# Reading a nanobody interface, mutant by mutant

An arginine stands out on one loop of the target, an Mth938-like domain-containing protein. Its long, positively charged side chain follows a tyrosine and a glutamate, putting three kinds of chemistry within a nanobody's reach.

Target sequence: MKITHYSFGKIVINGNEYTQDIIVFHDSVFPSWWRKQGHSLCIEDLGEVLKKDVKILVVGTGAYERMQVPQSLIEELKQRGIETFVYETEKAVAVFNQLLAEGKAVAGAFHLTC

Starting nanobody: QVQLVESGGGLVQAGGSLRLSCTASGYSISLFGPAWYRQAPGKERELVAAISTSGKTHYADSVKGRFTISRDNTKNTVSLQMDSLKPEDTAVYYCNAVSNNIELGVYGEFWGQGTQVTVSS

Predicted structure:
Amino acid sequence: MKITHYSFGKIVINGNEYTQDIIVFHDSVFPSWWRKQGHSLCIEDLGEVLKKDVKILVVGTGAYERMQVPQSLIEELKQRGIETFVYETEKAVAVFNQLLAEGKAVAGAFHLTC
Amino acid sequence: QVQLVESGGGLVQAGGSLRLSCTASGYSISLFGPAWYRQAPGKERELVAAISTSGKTHYADSVKGRFTISRDNTKNTVSLQMDSLKPEDTAVYYCNAVSNNIELGVYGEFWGQGTQVTVSS
Repeated sequence: MKITHYSFGKIVINGNEYTQDIIVFHDSVFPSWWRKQGHSLCIEDLGEVLKKDVKILVVGTGAYERMQVPQSLIEELKQRGIETFVYETEKAVAVFNQLLAEGKAVAGAFHLTC
Repeated sequence: QVQLVESGGGLVQAGGSLRLSCTASGYSISLFGPAWYRQAPGKERELVAAISTSGKTHYADSVKGRFTISRDNTKNTVSLQMDSLKPEDTAVYYCNAVSNNIELGVYGEFWGQGTQVTVSS
């Protein structure tokens, strides 16, 4: 699994183009990722992550950082054994690819637009 | 605590210009992704313009080419230059800031009280 391109509203993963928000795992994708509150992430939005043995979550907050990741969510994920890193989406994609190449148990949750 | 205060709204004729300003207090605006939203009567609040912490800008299609967002970290302000105003631009304009900076303990979403912009035909 490798993310080869990101630009506003578009991500390319293993040659497949996606134009909606997405969660990316080492072996699969969860496309058309929808959040309960459009610009604020909550634990209910991360059910696909919690089903897998993920130890690191990298969150892309959008190209212009409009998605909020509350501290309470980060603390809850940490209590569940998941370390969380939060960046604007271009950097989040780069960090995800690096951690994946290092063999880490990482998932990426990416907001593709603002 | 972060507070955002807008200024610069008012009444202007179509084709005119206004400059909105938003001053942050409590923390440096450089720790946030600031934006301007607007809400016209009977409509949902919509994103007008945003600027990333790295300085990249985004505009709604309806204002692209007419509006310019900028940030001045030394004055702790974000501004919206609005040129070629149309009656359709009439709305309450809100300053918004979002930070996800866990390392500095600066995170959350913050809104100003809003400033009215009215464009007469």

Every structure and binding outcome here is predicted by computer, with nothing measured in the laboratory. Numbering runs sequentially along each chain, without an antibody scheme. Mutations are always in the nanobody, and each mutant is compared with the baseline, the best design so far. The starting nanobody is the first baseline and has no reliably modelled position on the target.

## Around the target's arginine loop

Does predicted binding rise after Val98→Ala in CDR3? No, it stays flat, and valine remains. Neither version docks convincingly, so there are no dependable contacts to compare.

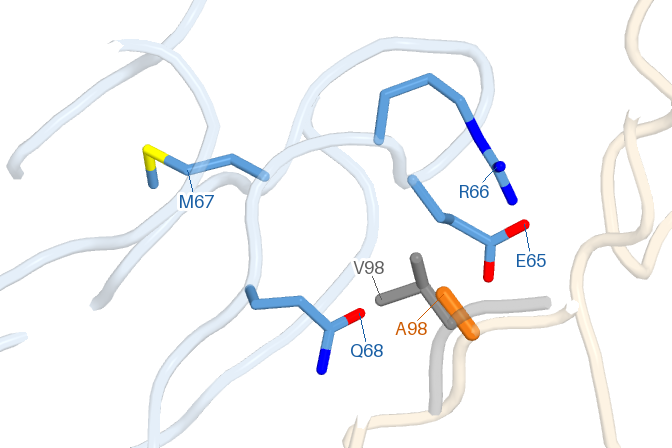
Val98→Ala near target Glu65, Arg66, Met67 and Gln68, with the old side chain gray, the new one orange and target residues blue. Dashes in these pictures mark polar contacts in a single prediction; some don't hold up in repeat predictions, and the text doesn't count them.

Would the CDR2 mutant His58→Tyr bind less well than the baseline? No, it is predicted to bind better, and becomes the baseline. A credible complex now appears, with Tyr58 against the target's Phe8, Tyr64 and Cys114. The larger, less polar ring probably suits this hydrophobic patch.

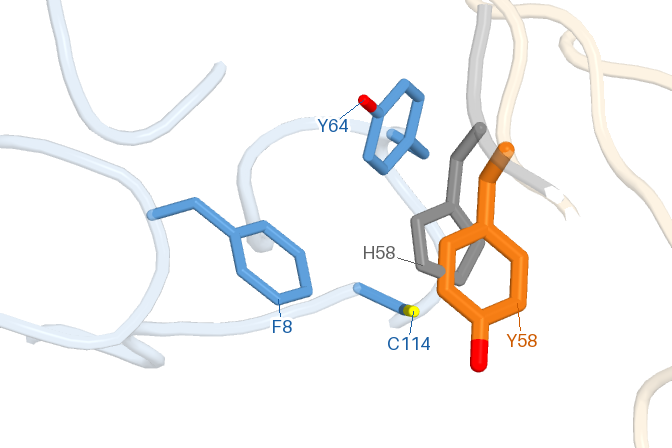
His58→Tyr with target Phe8, Tyr64 and Cys114.

Is modelled binding tighter, looser or the same with Gly33→Ser in CDR1? Tighter, and serine is kept. Glycine offers only a backbone hydrogen bond to target Arg66. Serine retains it, rests against target Glu65, and adds hydrogen bonds to Arg66 and the Tyr64 backbone. A small hydroxyl seems well matched to this polar spot.

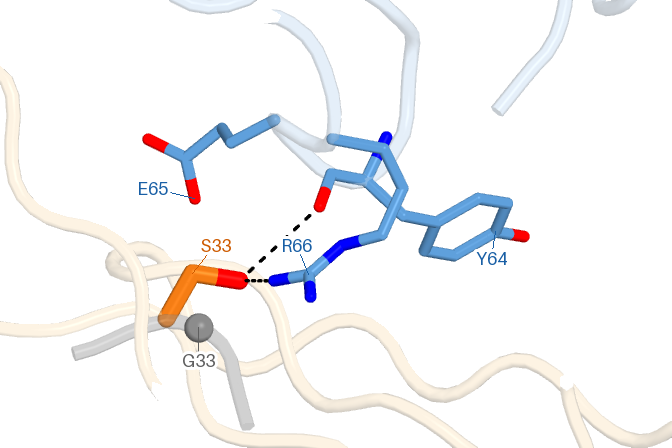
Gly33→Ser with target Tyr64, Glu65 and Arg66.

Is Ala35→Asp in CDR1 a gain, a loss or neutral? A large predicted loss, so alanine stays. Alanine only grazes target Arg66, and aspartate might seem a natural partner for it, yet the mutant has no reliable docking. The position may lack room for a charged group.

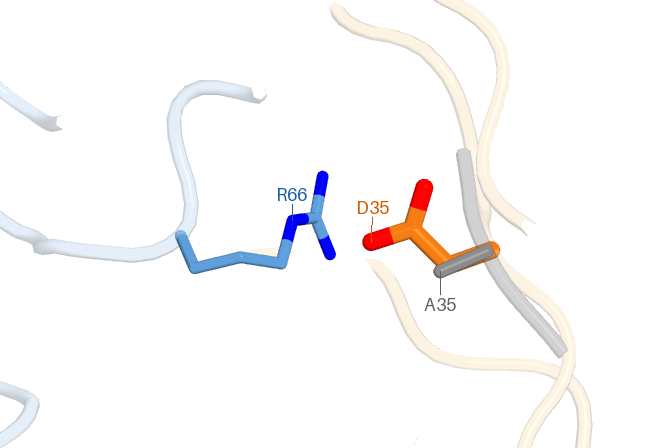
Ala35→Asp, laid onto the earlier design's pose, with target Arg66.

## CDR2 and the CDR3 loop

Does Tyr107→Glu in CDR3 improve or worsen predicted binding? Neither, and the baseline stands. Both side chains lie against the target's helical Gln71, and glutamate adds a hydrogen bond to target Gln68. That bond may merely offset the cost of shedding water from a charge.

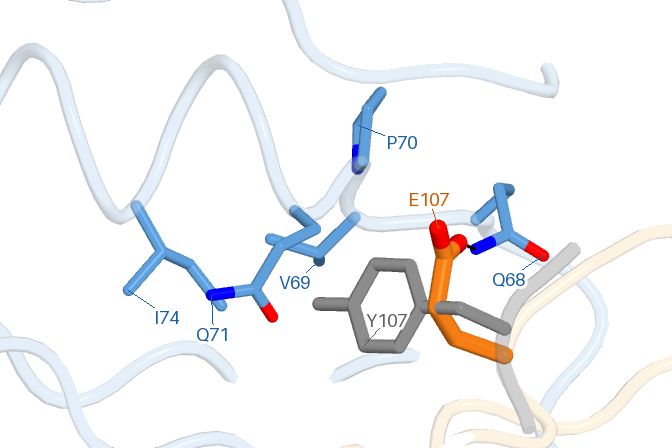
Tyr107→Glu with target Gln68, Gln71 and Ile74.

Which way does computed affinity move with Tyr58→Gln? Steeply downward, so tyrosine stays. Its ring lies on target Tyr64 and Cys114, whereas glutamine leaves no convincing complex. As histidine also gives none, the patch appears to want a broad, mostly nonpolar ring.

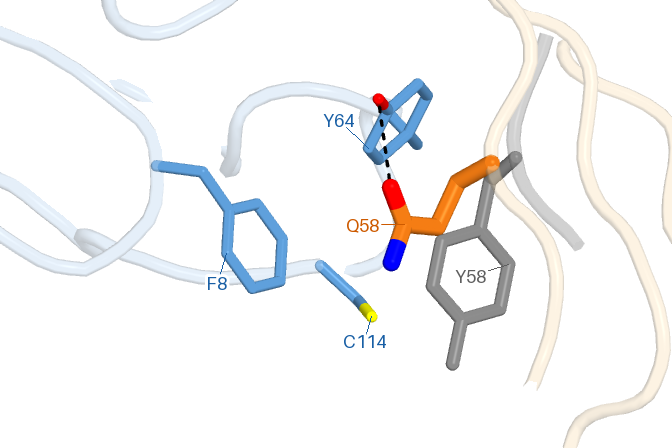
Tyr58→Gln with target Phe8, Tyr64 and Cys114.

Does predicted binding rise after Ser33→Gly + Ser54→Val? No, it falls, and both serines remain. Position 33 keeps only its backbone bond to target Arg66. In CDR2, Ser54's hydrogen bond to target Glu88 goes, and valine finds no lasting partner. Losing either hydroxyl could contribute.

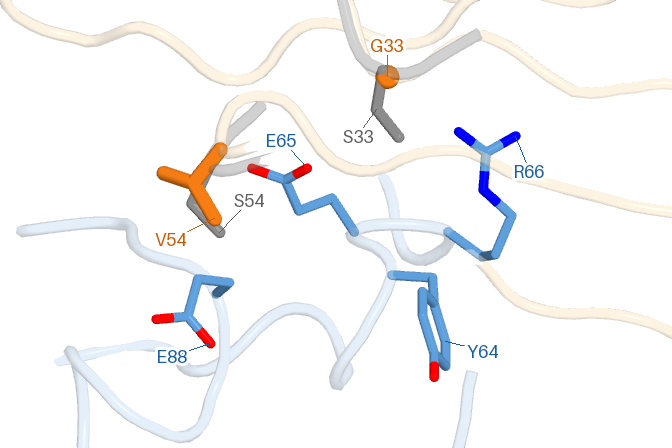
Ser33→Gly + Ser54→Val with target Tyr64, Glu65, Arg66 and Glu88.

Would Gly108→Gln in CDR3 bind less well than the baseline? Yes, in the model, so it is dropped. Glycine brushes target Gln68, while glutamine makes no stable contact. New packing elsewhere, including nanobody Ala50 on target Tyr64, does not compensate. Perhaps the loop needs glycine's flexibility.

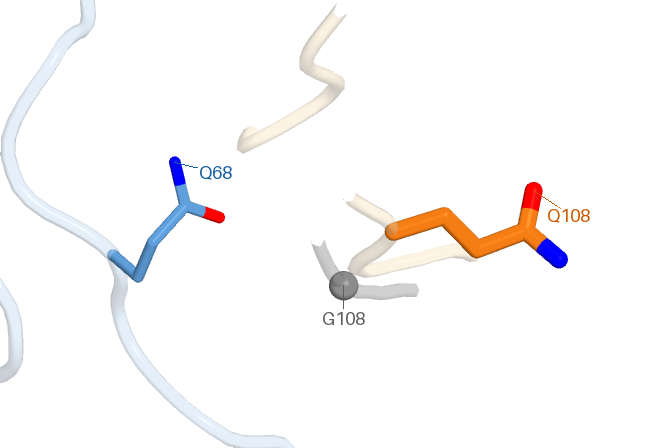
Gly108→Gln with target Gln68.

Is modelled binding tighter, looser or the same with Ile102→Tyr in CDR3? Much tighter, making a new baseline. Isoleucine touches target Ile74. Tyrosine instead packs against target Val69 and Val86 and hydrogen-bonds to the Val69 backbone, plausibly anchoring the loop through both ring and hydroxyl.

Other contacts shift too. Nanobody Glu103 gains a hydrogen bond to target Tyr87, Ser33 swaps its bond to the target's Tyr64 backbone for one to Glu65, and nanobody Lys56 loses a salt bridge to target Glu88.

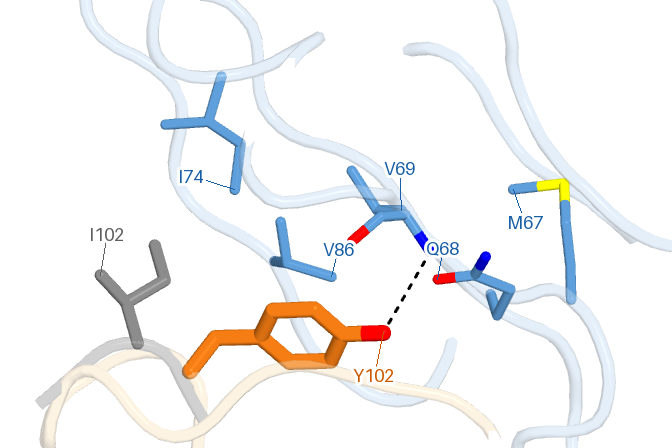
Ile102→Tyr with target Val69, Ile74 and Val86.

## CDR1 and CDR3 along the target's loop and strand

Is Pro34→Asn in CDR1 a gain, a loss or neutral? A predicted loss, so proline stays. Both residues only skim target Arg66, but the mutant loses Ser33's bond to target Glu65 and Tyr102's packing on target Val69, while gaining other contacts. Proline may hold its neighbors in position.

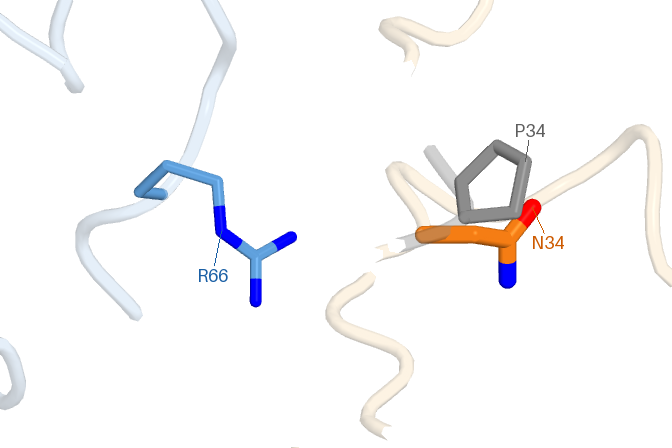
Pro34→Asn with target Arg66.

Does Val98→Ile + Glu103→Asp in CDR3 improve or worsen predicted binding? It improves it, and both mutations are carried forward. Valine packs on target Gln68, and the longer isoleucine also reaches Arg66. The shorter aspartate gives up glutamate's hydrogen bond to target Tyr87 and scarcely meets it. The extra packing is a plausible cause, but neither mutation is tested alone.

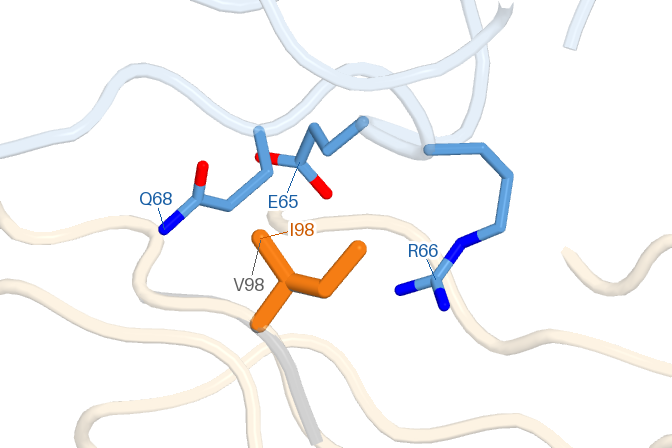
Val98→Ile with target Glu65, Arg66 and Gln68.

Which way does computed affinity move with Ser33→Asn? Downward, so serine remains. Asparagine keeps the hydrogen bonds to target Glu65 and Arg66 but no longer packs on Glu65, and nanobody Ala35 and Leu47 lose their packing on Arg66. The bulkier group probably disturbs a close fit.

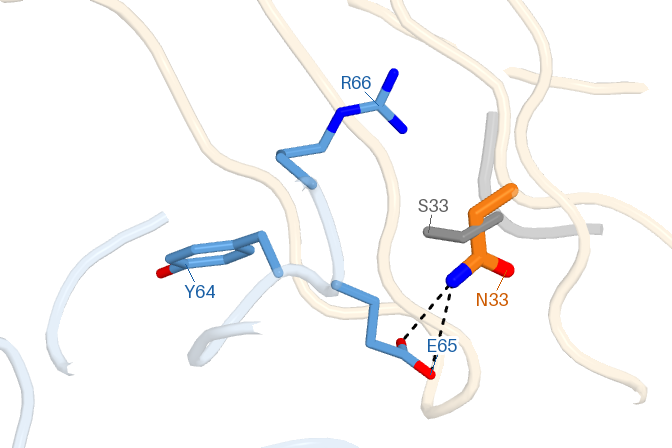
Ser33→Asn with target Tyr64, Glu65 and Arg66.

Does predicted binding rise after Asp103→Tyr + Tyr107→Pro? No, it falls sharply, and the baseline stands. Position 103 loses its light touch on target Tyr87. Tyr107 by now covers target Gln71 and Ile74, but proline reaches only Gln71. Nanobody Tyr102 also loses its packing on both target valines. This pair alone cannot show which mutation is responsible.

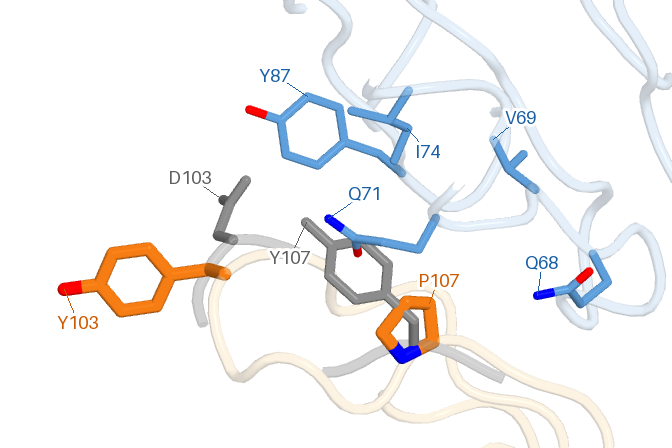
Asp103→Tyr + Tyr107→Pro with target Gln71, Ile74 and Tyr87.

## Facing the target's tyrosines and glutamate

Would Ser52→Gly in CDR2 bind less well than the baseline? No, it is predicted to bind about as well, and serine stays. Serine's packing on target Tyr64 fades to glancing contact with Tyr64 and Glu65, while nanobody Tyr58 picks up target Phe8. The serine side chain seems dispensable.

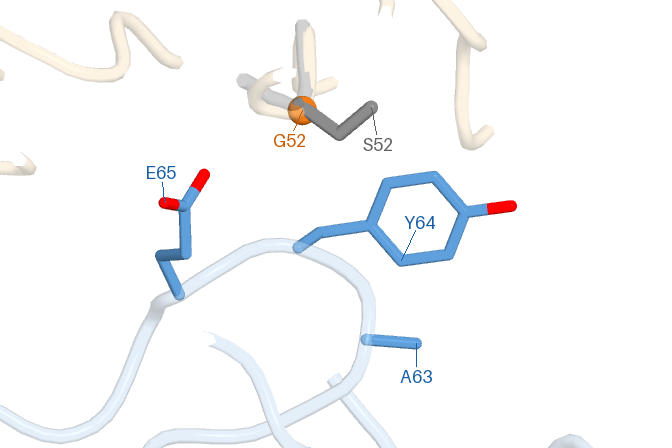
Ser52→Gly with target Ala63, Tyr64 and Glu65.

Is modelled binding tighter, looser or the same with Ala35→Lys? Far looser, so it is discarded. Alanine sits against target Arg66 in this baseline, and lysine leaves no dependable docking. Repulsion may contribute, but since aspartate also fares badly, crowding or burial of any charge is the likelier explanation.

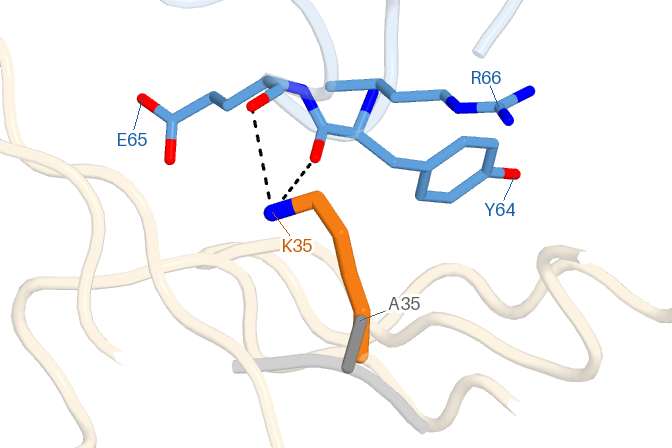
Ala35→Lys with target Tyr64, Glu65 and Arg66.

Is Ser52→Val a gain, a loss or neutral? Neutral by prediction, leaving the baseline unchanged. Valine extends serine's packing on target Tyr64 to Glu65, but neighboring nanobody Thr53 loses both hydrogen bonds to Glu65. These effects may cancel.

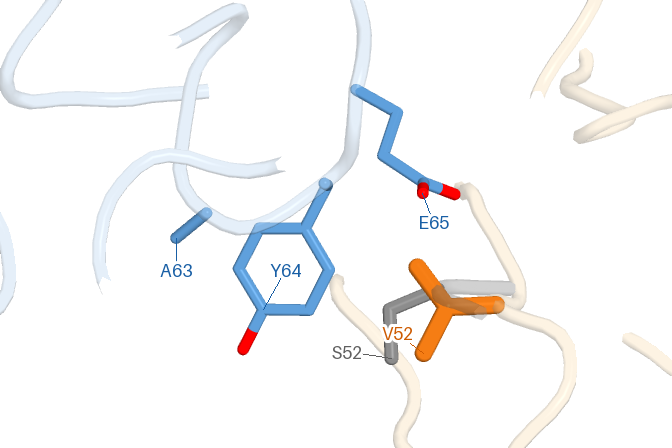
Ser52→Val with target Ala63, Tyr64 and Glu65.

Does Ser33→Asp improve or worsen predicted binding? It worsens it greatly, and serine is retained. A hydrogen bond to target Glu65 gives way to two negative charges side by side, which likely repel. Despite new bonds elsewhere, nanobody Thr53 loses its bonds to Glu65, and Tyr102 its bond to target Val69.

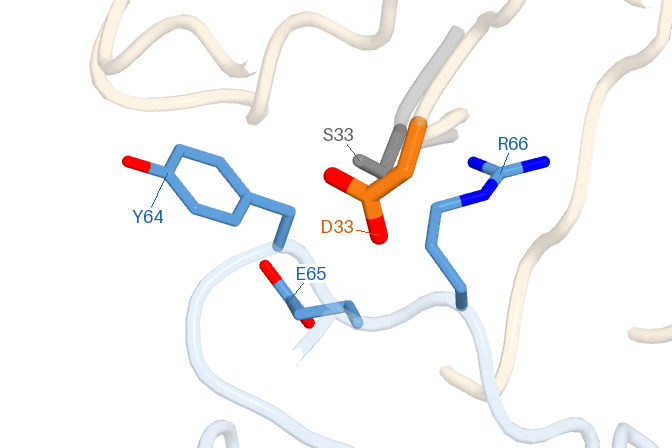
Ser33→Asp with target Tyr64, Glu65 and Arg66.

Which way does computed affinity move with Asp103→Tyr alone? Far downward, so aspartate stays. Its faint contact with target Tyr87 disappears, along with Ser33's bond to target Glu65 and Tyr102's packing on target Val69. The damage looks indirect, perhaps through loop shape. This mutation could account for the earlier pair's decline, leaving the effect of Pro107 unknown.

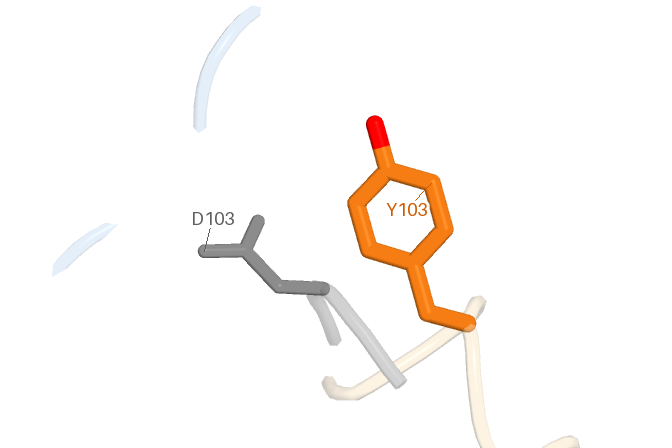
Asp103→Tyr, with the old binder laid onto the new pose and no target residue close enough to draw.

## What the target wants

The best design carries Gly33→Ser + His58→Tyr + Val98→Ile + Ile102→Tyr + Glu103→Asp. It is predicted to bind far better than the start, through a confidently modelled interface.

Final nanobody: QVQLVESGGGLVQAGGSLRLSCTASGYSISLFSPAWYRQAPGKERELVAAISTSGKTYYADSVKGRFTISRDNTKNTVSLQMDSLKPEDTAVYYCNAISNNYDLGVYGEFWGQGTQVTVSS

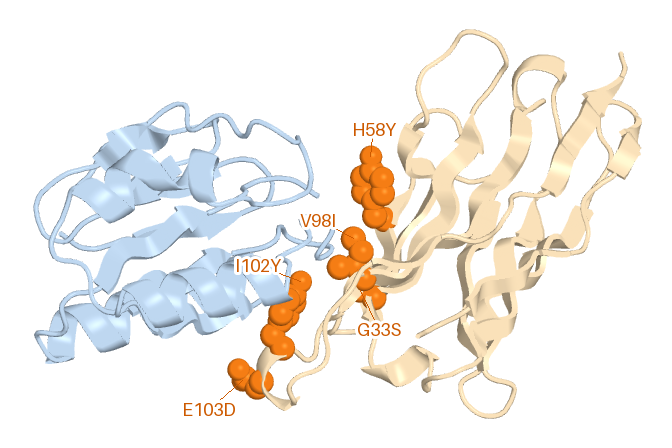
The final complex, with the target pale blue, the nanobody pale orange and side chains that differ from the start as orange spheres.

The predictions favor two nanobody tyrosines: Tyr58 on the target's Tyr64 and Cys114, and Tyr102 on its Val69 and Val86. Between these patches, they favor a small, neutral hydroxyl at position 33, bonding to target Glu65 alongside Thr53. Target Arg66 is surrounded by nanobody Ala35, framework Leu47, Ile98 and a hydrogen bond from Asn96. Nanobody Glu109 adds a bond to target His39.

Position 52 tolerates glycine or valine, and 107 accepts glutamate in the one background tried. The models prefer keeping Pro34 and Gly108, although neither makes much contact. They argue against either charge at 35, asparagine or especially aspartate at 33, glutamine at 58 and tyrosine at 103.